# Nanobody mutants against restriction endonuclease subunit S

The target is restriction endonuclease subunit S from Lactobacillales.

Target sequence: MLYNNIIGTSDTQTEILNSIADIVMGQSPKSDTYNTSALGLPLLNGAADFRGTIAPTKWTSDSKKIVNSGSYIFGVRATIGLTTKVFDTYAIGRGTGSATAIRPYFDEFLYFVLEDLFDFYSKSASGTVYVNLSKKDFESYKFKLPDRDQIKKYHYAAKPIMELVHSKNDEITSLQTLRDILLPKLMSGEFSVSSYTTK

Starting nanobody: QLQLVESGGGLVQPGGSLRLSCEASGFTEETLGDAWYRQAPGKQRELVAFILNDGIALYADSVKGRFTISRDNAKNTVYLQMNSLRPEDTAIYYCAKLVFDDDPEGRYYWGKGTPVTVSS

This is the structural model for those sequences.
């Protein structure tokens, strides 16, 4: 993926994912606590529950790990990735992980680091798509951190875009759209109106 | 000082068209893009269209295909072409510039708004 290539900023530093995000690996409740009657918390057991849209088919009365509004979720078993953002509280099972930004301005950039991580781990010599990721695979993942000013500009530019895209039901597509619009600008360092609007 | 001045609003029948203009003056801050918001009576202000400095434009689903945002950098003016207007488009329309500064929530500079009424 193009993020693995050097984009050419002198301020780019190598960081680990744990320095910008809190990672939670899901834990499936016992199956005898599951129901289809919307009792307790809706359960996201793995990526099948949020392919395209968040669509849990089961609830649990005894959640073990949860994710709250504003965090990303993704698949970590069988299907890896499908990163999306949640806007409610869910129980997350063994096939689901979550990530929450722990630094100001980093929420939107975190999405791209997660996608870079999933691209990295999904590539195998055989092209196999079945990879189980551990908490350690996330926490130690290394990435190039752009200049803090560029992260901040990225955050500001992403807000109106996500406001428009948030009105849609397909958050995965929305995040991909945001990435495609803004990532080239972030990695090139070209978040500028000053050179054009000062005329 | 810093000013955004909207014009082009008014009363129009359903199916009609209006072109809103937003002229900017006094801006020396780095800006990232331009937006049009609207606020109907009793409702929250909502983003209608956004345009990045390179011309990439995005629209709310409720107006997609009917509204077009554009910018003329030589005139420091942002436009919203509104076609096929409906009664639900009735609102005060505000232009805004997204400015890069130290506020972690971001900062828009807002115009005063221009009313648009769509009624038969």
């Amino acid at each position: 993926m193009l993020y693995n290539n050097i984009i050419g900023t002198s301020d780019t530093q190598t960081e680990i994912l744990n320095s910008i995000a809190d990672i939670v690996m899901g834990q499936s409740p016992k199956s005898d606590t599951y129901n289809t009657s919307a009792l307790g918390l809706p359960l996201l057991n793995g990526a099948a529950d949020f392919r395209g849209t968040i669509a849990p088919t089961k609830w649990t009365s005894d959640s073990k790990k949860i994710v709250n509004s504003g965090s990303y979720i993704f698949g970590v078993r069988a299907t890896i990735g499908l990163t999306t953002k949640v806007f409610d509280t869910y129980a997350i099972g063994r096939g689901t992980g979550s990530a929450t930004a722990i630094r100001p301005y980093f929420d939107e950039f975190l999405y791209f680091v997660l996608e870079d991580l999933f691209d990295f781990y999904s590539k195998s010599a055989s092209g196999t798509v079945y990879v189980n990721l551990s908490k350690k695979d996330f926490e130690s993942y290394k990435f190039k951190l752009p200049d803090r000013d560029q992260i901040k500009k990225y955050h500001y530019a992403a807000k109106p875009i996500m406001e428009l895209v948030h009105s849609k039901n397909d958050e995965i597509t929305s995040l991909q759209t945001l990435r495609d619009i803004l990532l080239p600008k972030l990695m090139s360092g070209e978040f500028s109106v000053s050179s054009y609007t000062t005329k | 000082q810093l000013q955004l001045v909207e014009s082009g609003g008014g009363l129009v029948q359903p199916g009609g068209s209006l072109r809103l203009s937003c002229e900017a003056s006094g801006f020396t801050e780095e800006t990232l893009g331009d937006a049009w918001y609207r606020q109907a009576p009793g409702k929250q202000r909502e983003l209608v269209a956004f345009i990045l400095n390179d011309g990439i434009a995005l629209y709310a689903d409720s107006v997609k295909g009917r509204f077009t945002i554009s910018r003329d950098n030589a005139k420091n003016t942002v436009y919203l072409q509104m076609n096929s207007l409906r009664p639900e488009d009735t609102a005060i329309y505000y232009c805004a510039k997204l400015v890069f500064d130290d506020d972690p929530e971001g900062r828009y500079y807002w115009g005063k708004g221009t009313p648009v009424t769509v009624s038969s």

All structures and binding outcomes here are computed predictions, not measurements.

## The framework, CDR1 and the base of CDR3

The first mutant, L58V, shortens a framework leucine that rests against target I161 and I181. The predicted interaction with the target benefits, and this mutant becomes the current lead. V58 keeps target I161 and trades I181 for L164, suggesting that a compact branched side chain suits this hydrophobic patch. Elsewhere, binder E30 loses its salt bridge to target K153, and binder L98 leaves target P160.

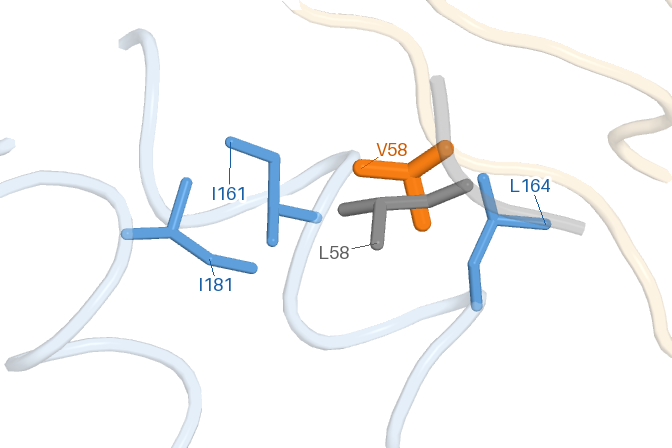
L58V near target I161, L164 and I181, with the old side chain gray, the new one orange and target residues blue. Each close-up shows one of several predicted models, with close polar atoms joined by dashes; the discussion ignores those that don't recur across predictions.

L32F places a ring in CDR1, where leucine contacts target K153, Y156 and V193. Once it is introduced, the nanobody is predicted to be a weaker binder than the current lead. No reliable pose emerges, but the rigid ring may fit this space less well than leucine.

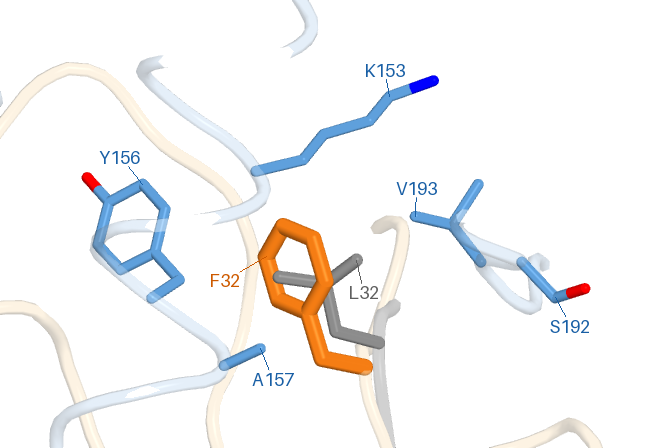
L32F beside target K153, Y156 and V193.

L98V trims a CDR3 leucine that lies against target Y156. Put simply, the nanobody is expected to stick less tightly, so L98 stays. The new contacts are uncertain, though valine may be too short to reach the tyrosine ring.

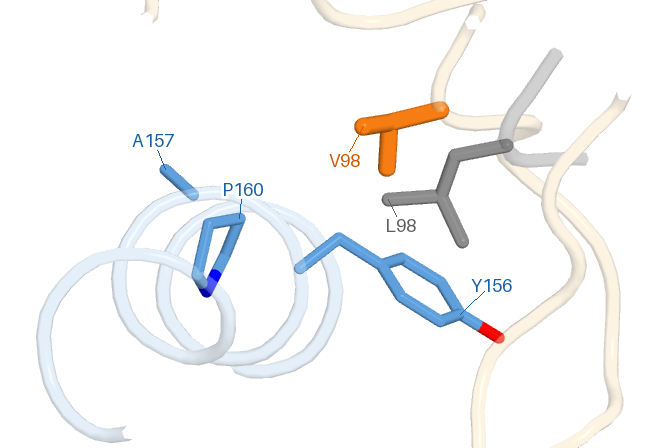
L98V with target Y156, A157 and P160.

E30N replaces a CDR1 glutamate, which touches target V193 in the current lead, with a shorter, neutral residue. Modeling suggests far poorer binding and yields no dependable pose. Losing a negative charge near target K153 could matter, but the current lead lacks that salt bridge, so its contacts do not explain so large a drop.

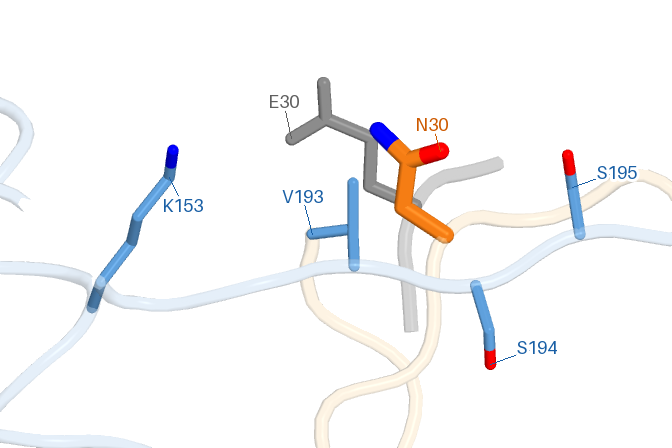
E30N near target K153, V193 and S194.

## CDR2 and the central contacts of CDR3

D54I+D101N removes two acidic side chains. Binder D54 forms a salt bridge with target K185, while binder D101 has backbone hydrogen bonds to target K152 and Y156. The modeled interaction suffers badly, and the mutant cannot be placed with confidence. Isoleucine cannot pair with a lysine's charge, which is a plausible cause, but neither mutation is tested alone.

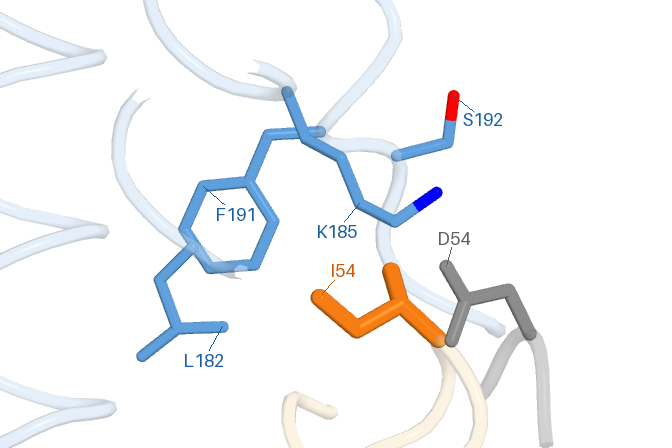
D54I with target L182, K185 and F191.

I56E puts an acid in CDR2, where isoleucine leans on target K185. With this mutation, the nanobody becomes a weaker binder in the prediction. There is no trustworthy structure to inspect, but nonpolar contact with the lysine's carbon chain may be worth more than another negative charge near binder D54.

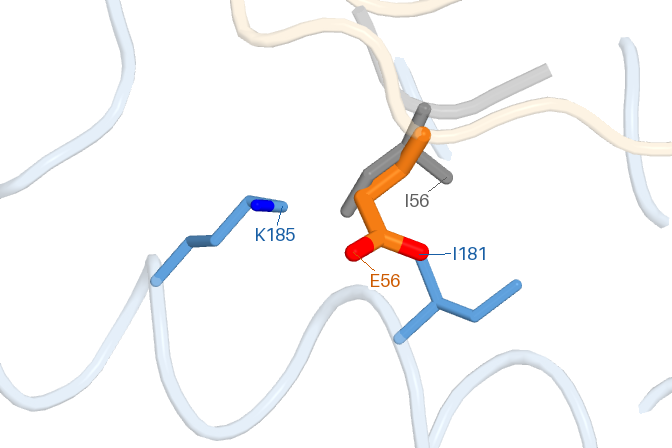
I56E beside target I181 and K185.

F100R swaps a CDR3 ring that sits against target K152, K153 and Y156 for arginine. In short, predicted binding is much looser. The pose is unresolved, but arginine probably gives up aromatic packing while bringing a positive charge close to the lysines.

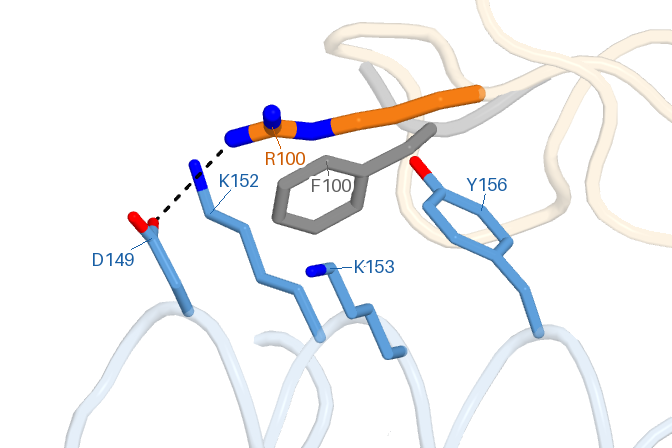
F100R among target D149, K152, K153 and Y156.

V58A+F100L shrinks both the valine on target I161 and L164 and the ring on target K152, K153 and Y156. The calculation points to far poorer binding, without a credible arrangement of the complex. Both sites stay nonpolar, so lost side-chain volume is a likely cause, although the effect cannot be divided between them.

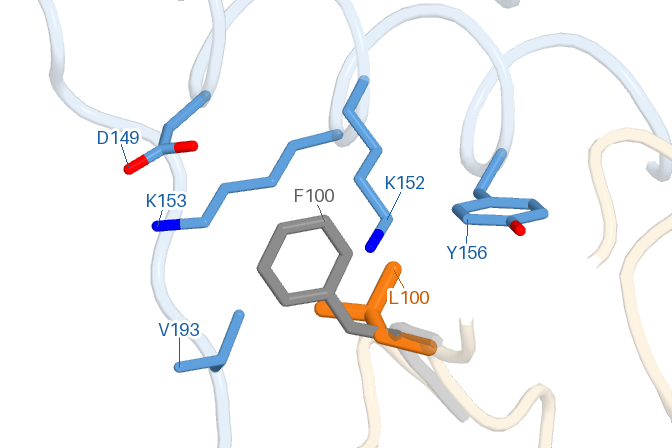
F100L with target K152, K153 and Y156.

F50G removes the CDR2 side chain that covers target P160 and I161. The predicted interaction suffers severely, and the current lead still carries only L58V. The model settles on no clear pose. Glycine presumably leaves a gap over this hydrophobic stretch of helix and may also loosen the binder's backbone.

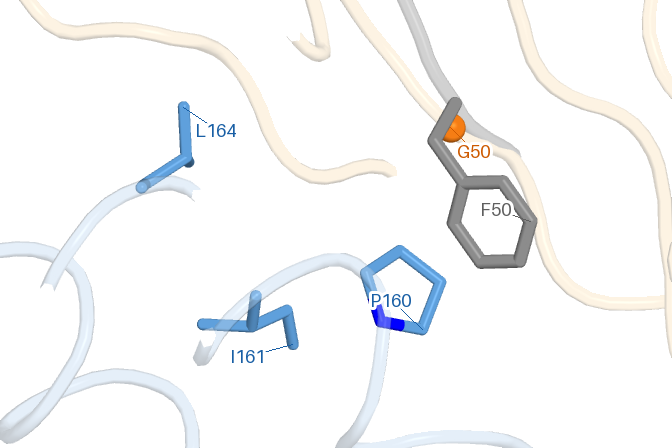
F50G facing target P160, I161 and L164.

## The interface rim and the CDR3 tip

E29F+Y108F alters two marginal contacts: binder E29 grazes target S194 and S195, and binder Y108 only just reaches target P160. Once both are introduced, the nanobody is predicted to bind more tightly, and the pair joins L58V in the current lead.

F108 now rests on target P160, while F29 merely brushes target S194. Binder E30 regains its salt bridge to target K153, and binder L32 and L52 pick up target F191 and I161, respectively. Hydrogen bonds from binder T31 to target S194 and binder Y37 to target E163 disappear. Better nonpolar packing may outweigh these losses, but neither mutation can be credited alone.

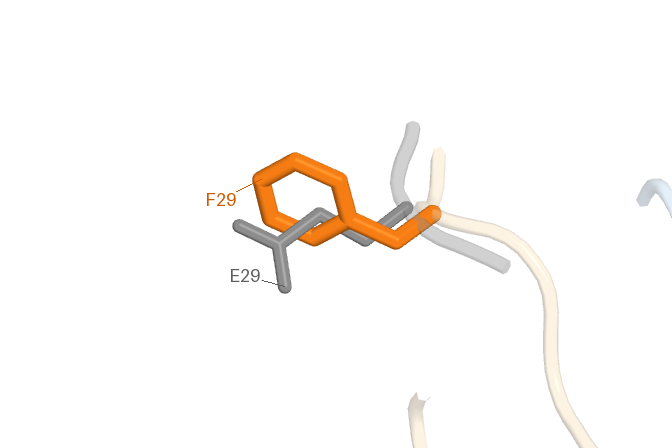
E29F, with no target residue close enough to be drawn.

P104S replaces a CDR3 proline that contacts target Y105 and has a backbone hydrogen bond to target H155. Put simply, the nanobody is expected to stick more tightly, and P104S is added to the current lead.

The pose shifts, and S104 hydrogen-bonds to target D149 and, through the backbone, to K152. Binder E105 gains a salt bridge with target K152 and hydrogen bonds to target Y105 and Y156. Some packing is lost, including binder V58 on target I161. A small, polar residue with a freer backbone seems to let the loop form this network.

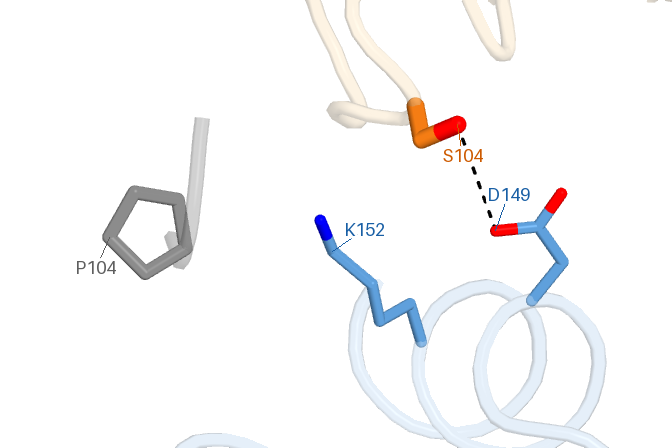
P104S near target D149 and K152, with the old binder laid onto the new pose.

N53S+E105P changes two polar contacts. Binder N53 lies against target F191 and hydrogen-bonds to its backbone, while binder E105 engages target Y105, K152 and Y156. Modeling suggests much poorer binding, so the current lead stands. The new geometry is unknown. Proline cannot make glutamate's side-chain bonds and serine may fall short of the target backbone, so either could be responsible.

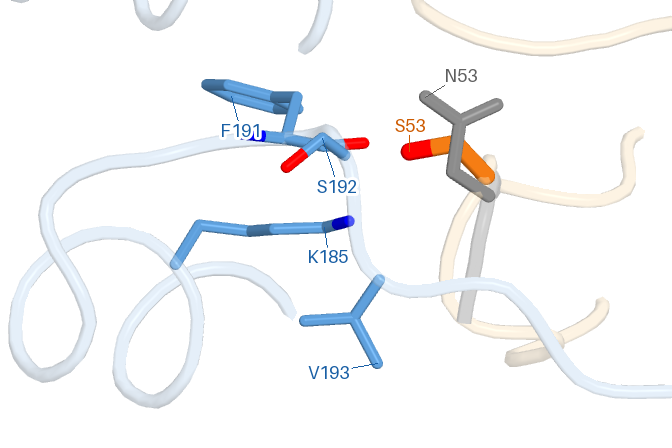
N53S near target K185, F191 and S192, with the mutant laid onto the earlier design's pose.

## Hydrophobic contacts and the polar patch

F50H+S104D changes the ring on target P160 and I161 along with the serine bonded to target D149 and K152. The computed interaction suffers greatly. In a shifted pose, H50 keeps target P160 but loses I161. D104 retains the backbone bond to target K152 but sets its negative charge beside D149. Repulsion and poorer hydrophobic contact may both contribute.

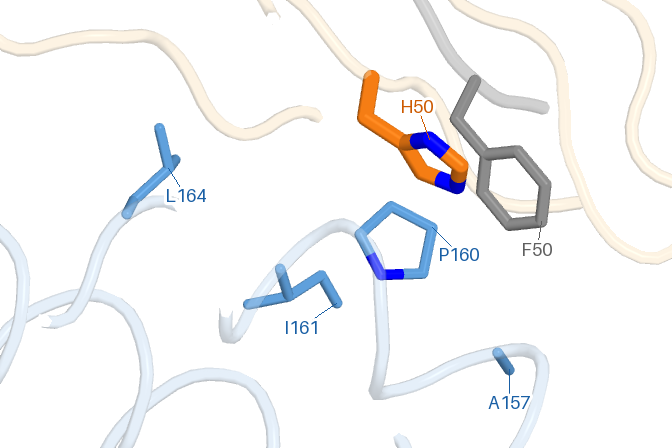
F50H with target P160, I161 and L164.

F50W enlarges that same ring over target P160 and I161. With tryptophan in place, the nanobody becomes a weaker binder in the model. W50 keeps both contacts, but binder L52 loses target I161, so the larger ring may crowd its neighbor. Phenylalanine appears to offer the best fit among the residues tried here.

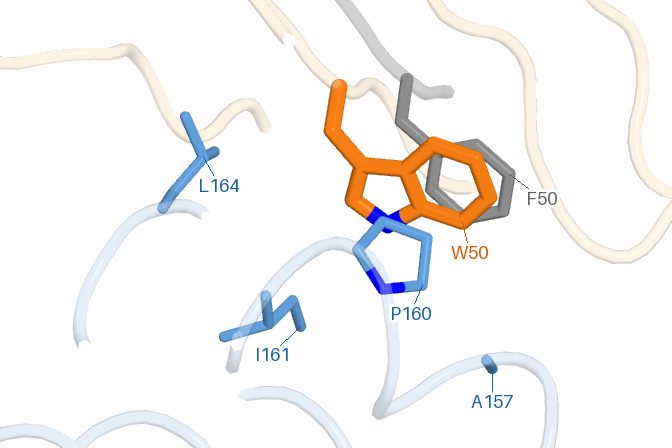
F50W beside target A157, P160 and I161.

L32Y replaces the CDR1 leucine, which now touches target K153 and F191. In plain terms, the nanobody is predicted to hold on less tightly, and leucine stays. The pose moves, with Y32 contacting target A157 and F191. Despite some new contacts elsewhere, binder F100 leaves target D149 and K152, and binder S104 loses its backbone bond to K152. Together with L32F, this suggests that an aromatic ring is too bulky here.

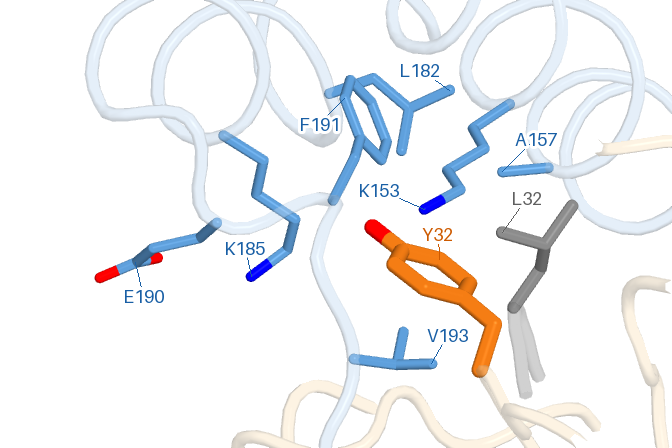
L32Y among target K153, A157, F191 and V193.

S104K+G106L enlarges the serine bonded to target D149 and K152 and a glycine that skims target Y156. The prediction indicates far poorer binding, and no convincing pose is found. Lysine could pair with target D149 but may be too long or be repelled by K152, while leucine may strain the loop. Their effects cannot be separated.

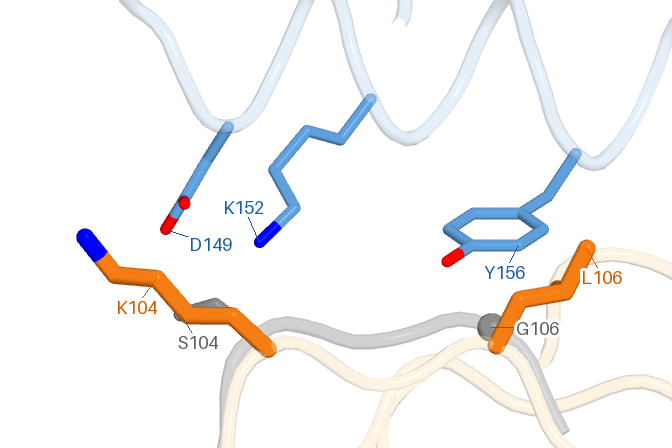
S104K+G106L near target D149, K152 and Y156, with the mutant laid onto the earlier design's pose.

## The whole interface

The best design in the series is E29F+L58V+P104S+Y108F. It is predicted to bind far better than the starting nanobody, with moderate confidence in the modeled interface.

Final sequence: QLQLVESGGGLVQPGGSLRLSCEASGFTFETLGDAWYRQAPGKQRELVAFILNDGIAVYADSVKGRFTISRDNAKNTVYLQMNSLRPEDTAIYYCAKLVFDDDSEGRFYWGKGTPVTVSS

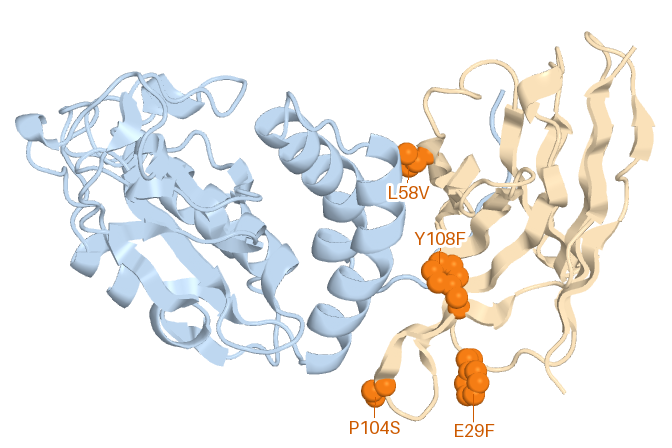
The final complex, with the target pale blue, the binder pale orange and side chains that differ from the start as orange spheres.

The predictions favor closely fitted nonpolar side chains along the target's helices. Binder L47, F50, L52 and V58 cover target P160, I161, L164 and L182, with phenylalanine preferred at 50 and valine at 58. Near target K153, the binder does best with phenylalanine at 100, leucine at 32 and glutamate at 30. Binder I56 and L98 are also worth keeping, while F29 and F108 are supported only as a pair.

At the polar patch formed by target Y105, D149, K152 and Y156, the models favor serine at binder position 104 beside glutamate at 105. Binder N53 supplies a hydrogen bond to the backbone of target F191, although N53, D54 and E105 are changed only in double mutants.

The predictions argue against aromatic rings at binder position 32, removing or enlarging the ring at 50, asparagine at 30, an acid at 56 and a positive charge at 100. With less certainty, they also disfavor either charge at 104.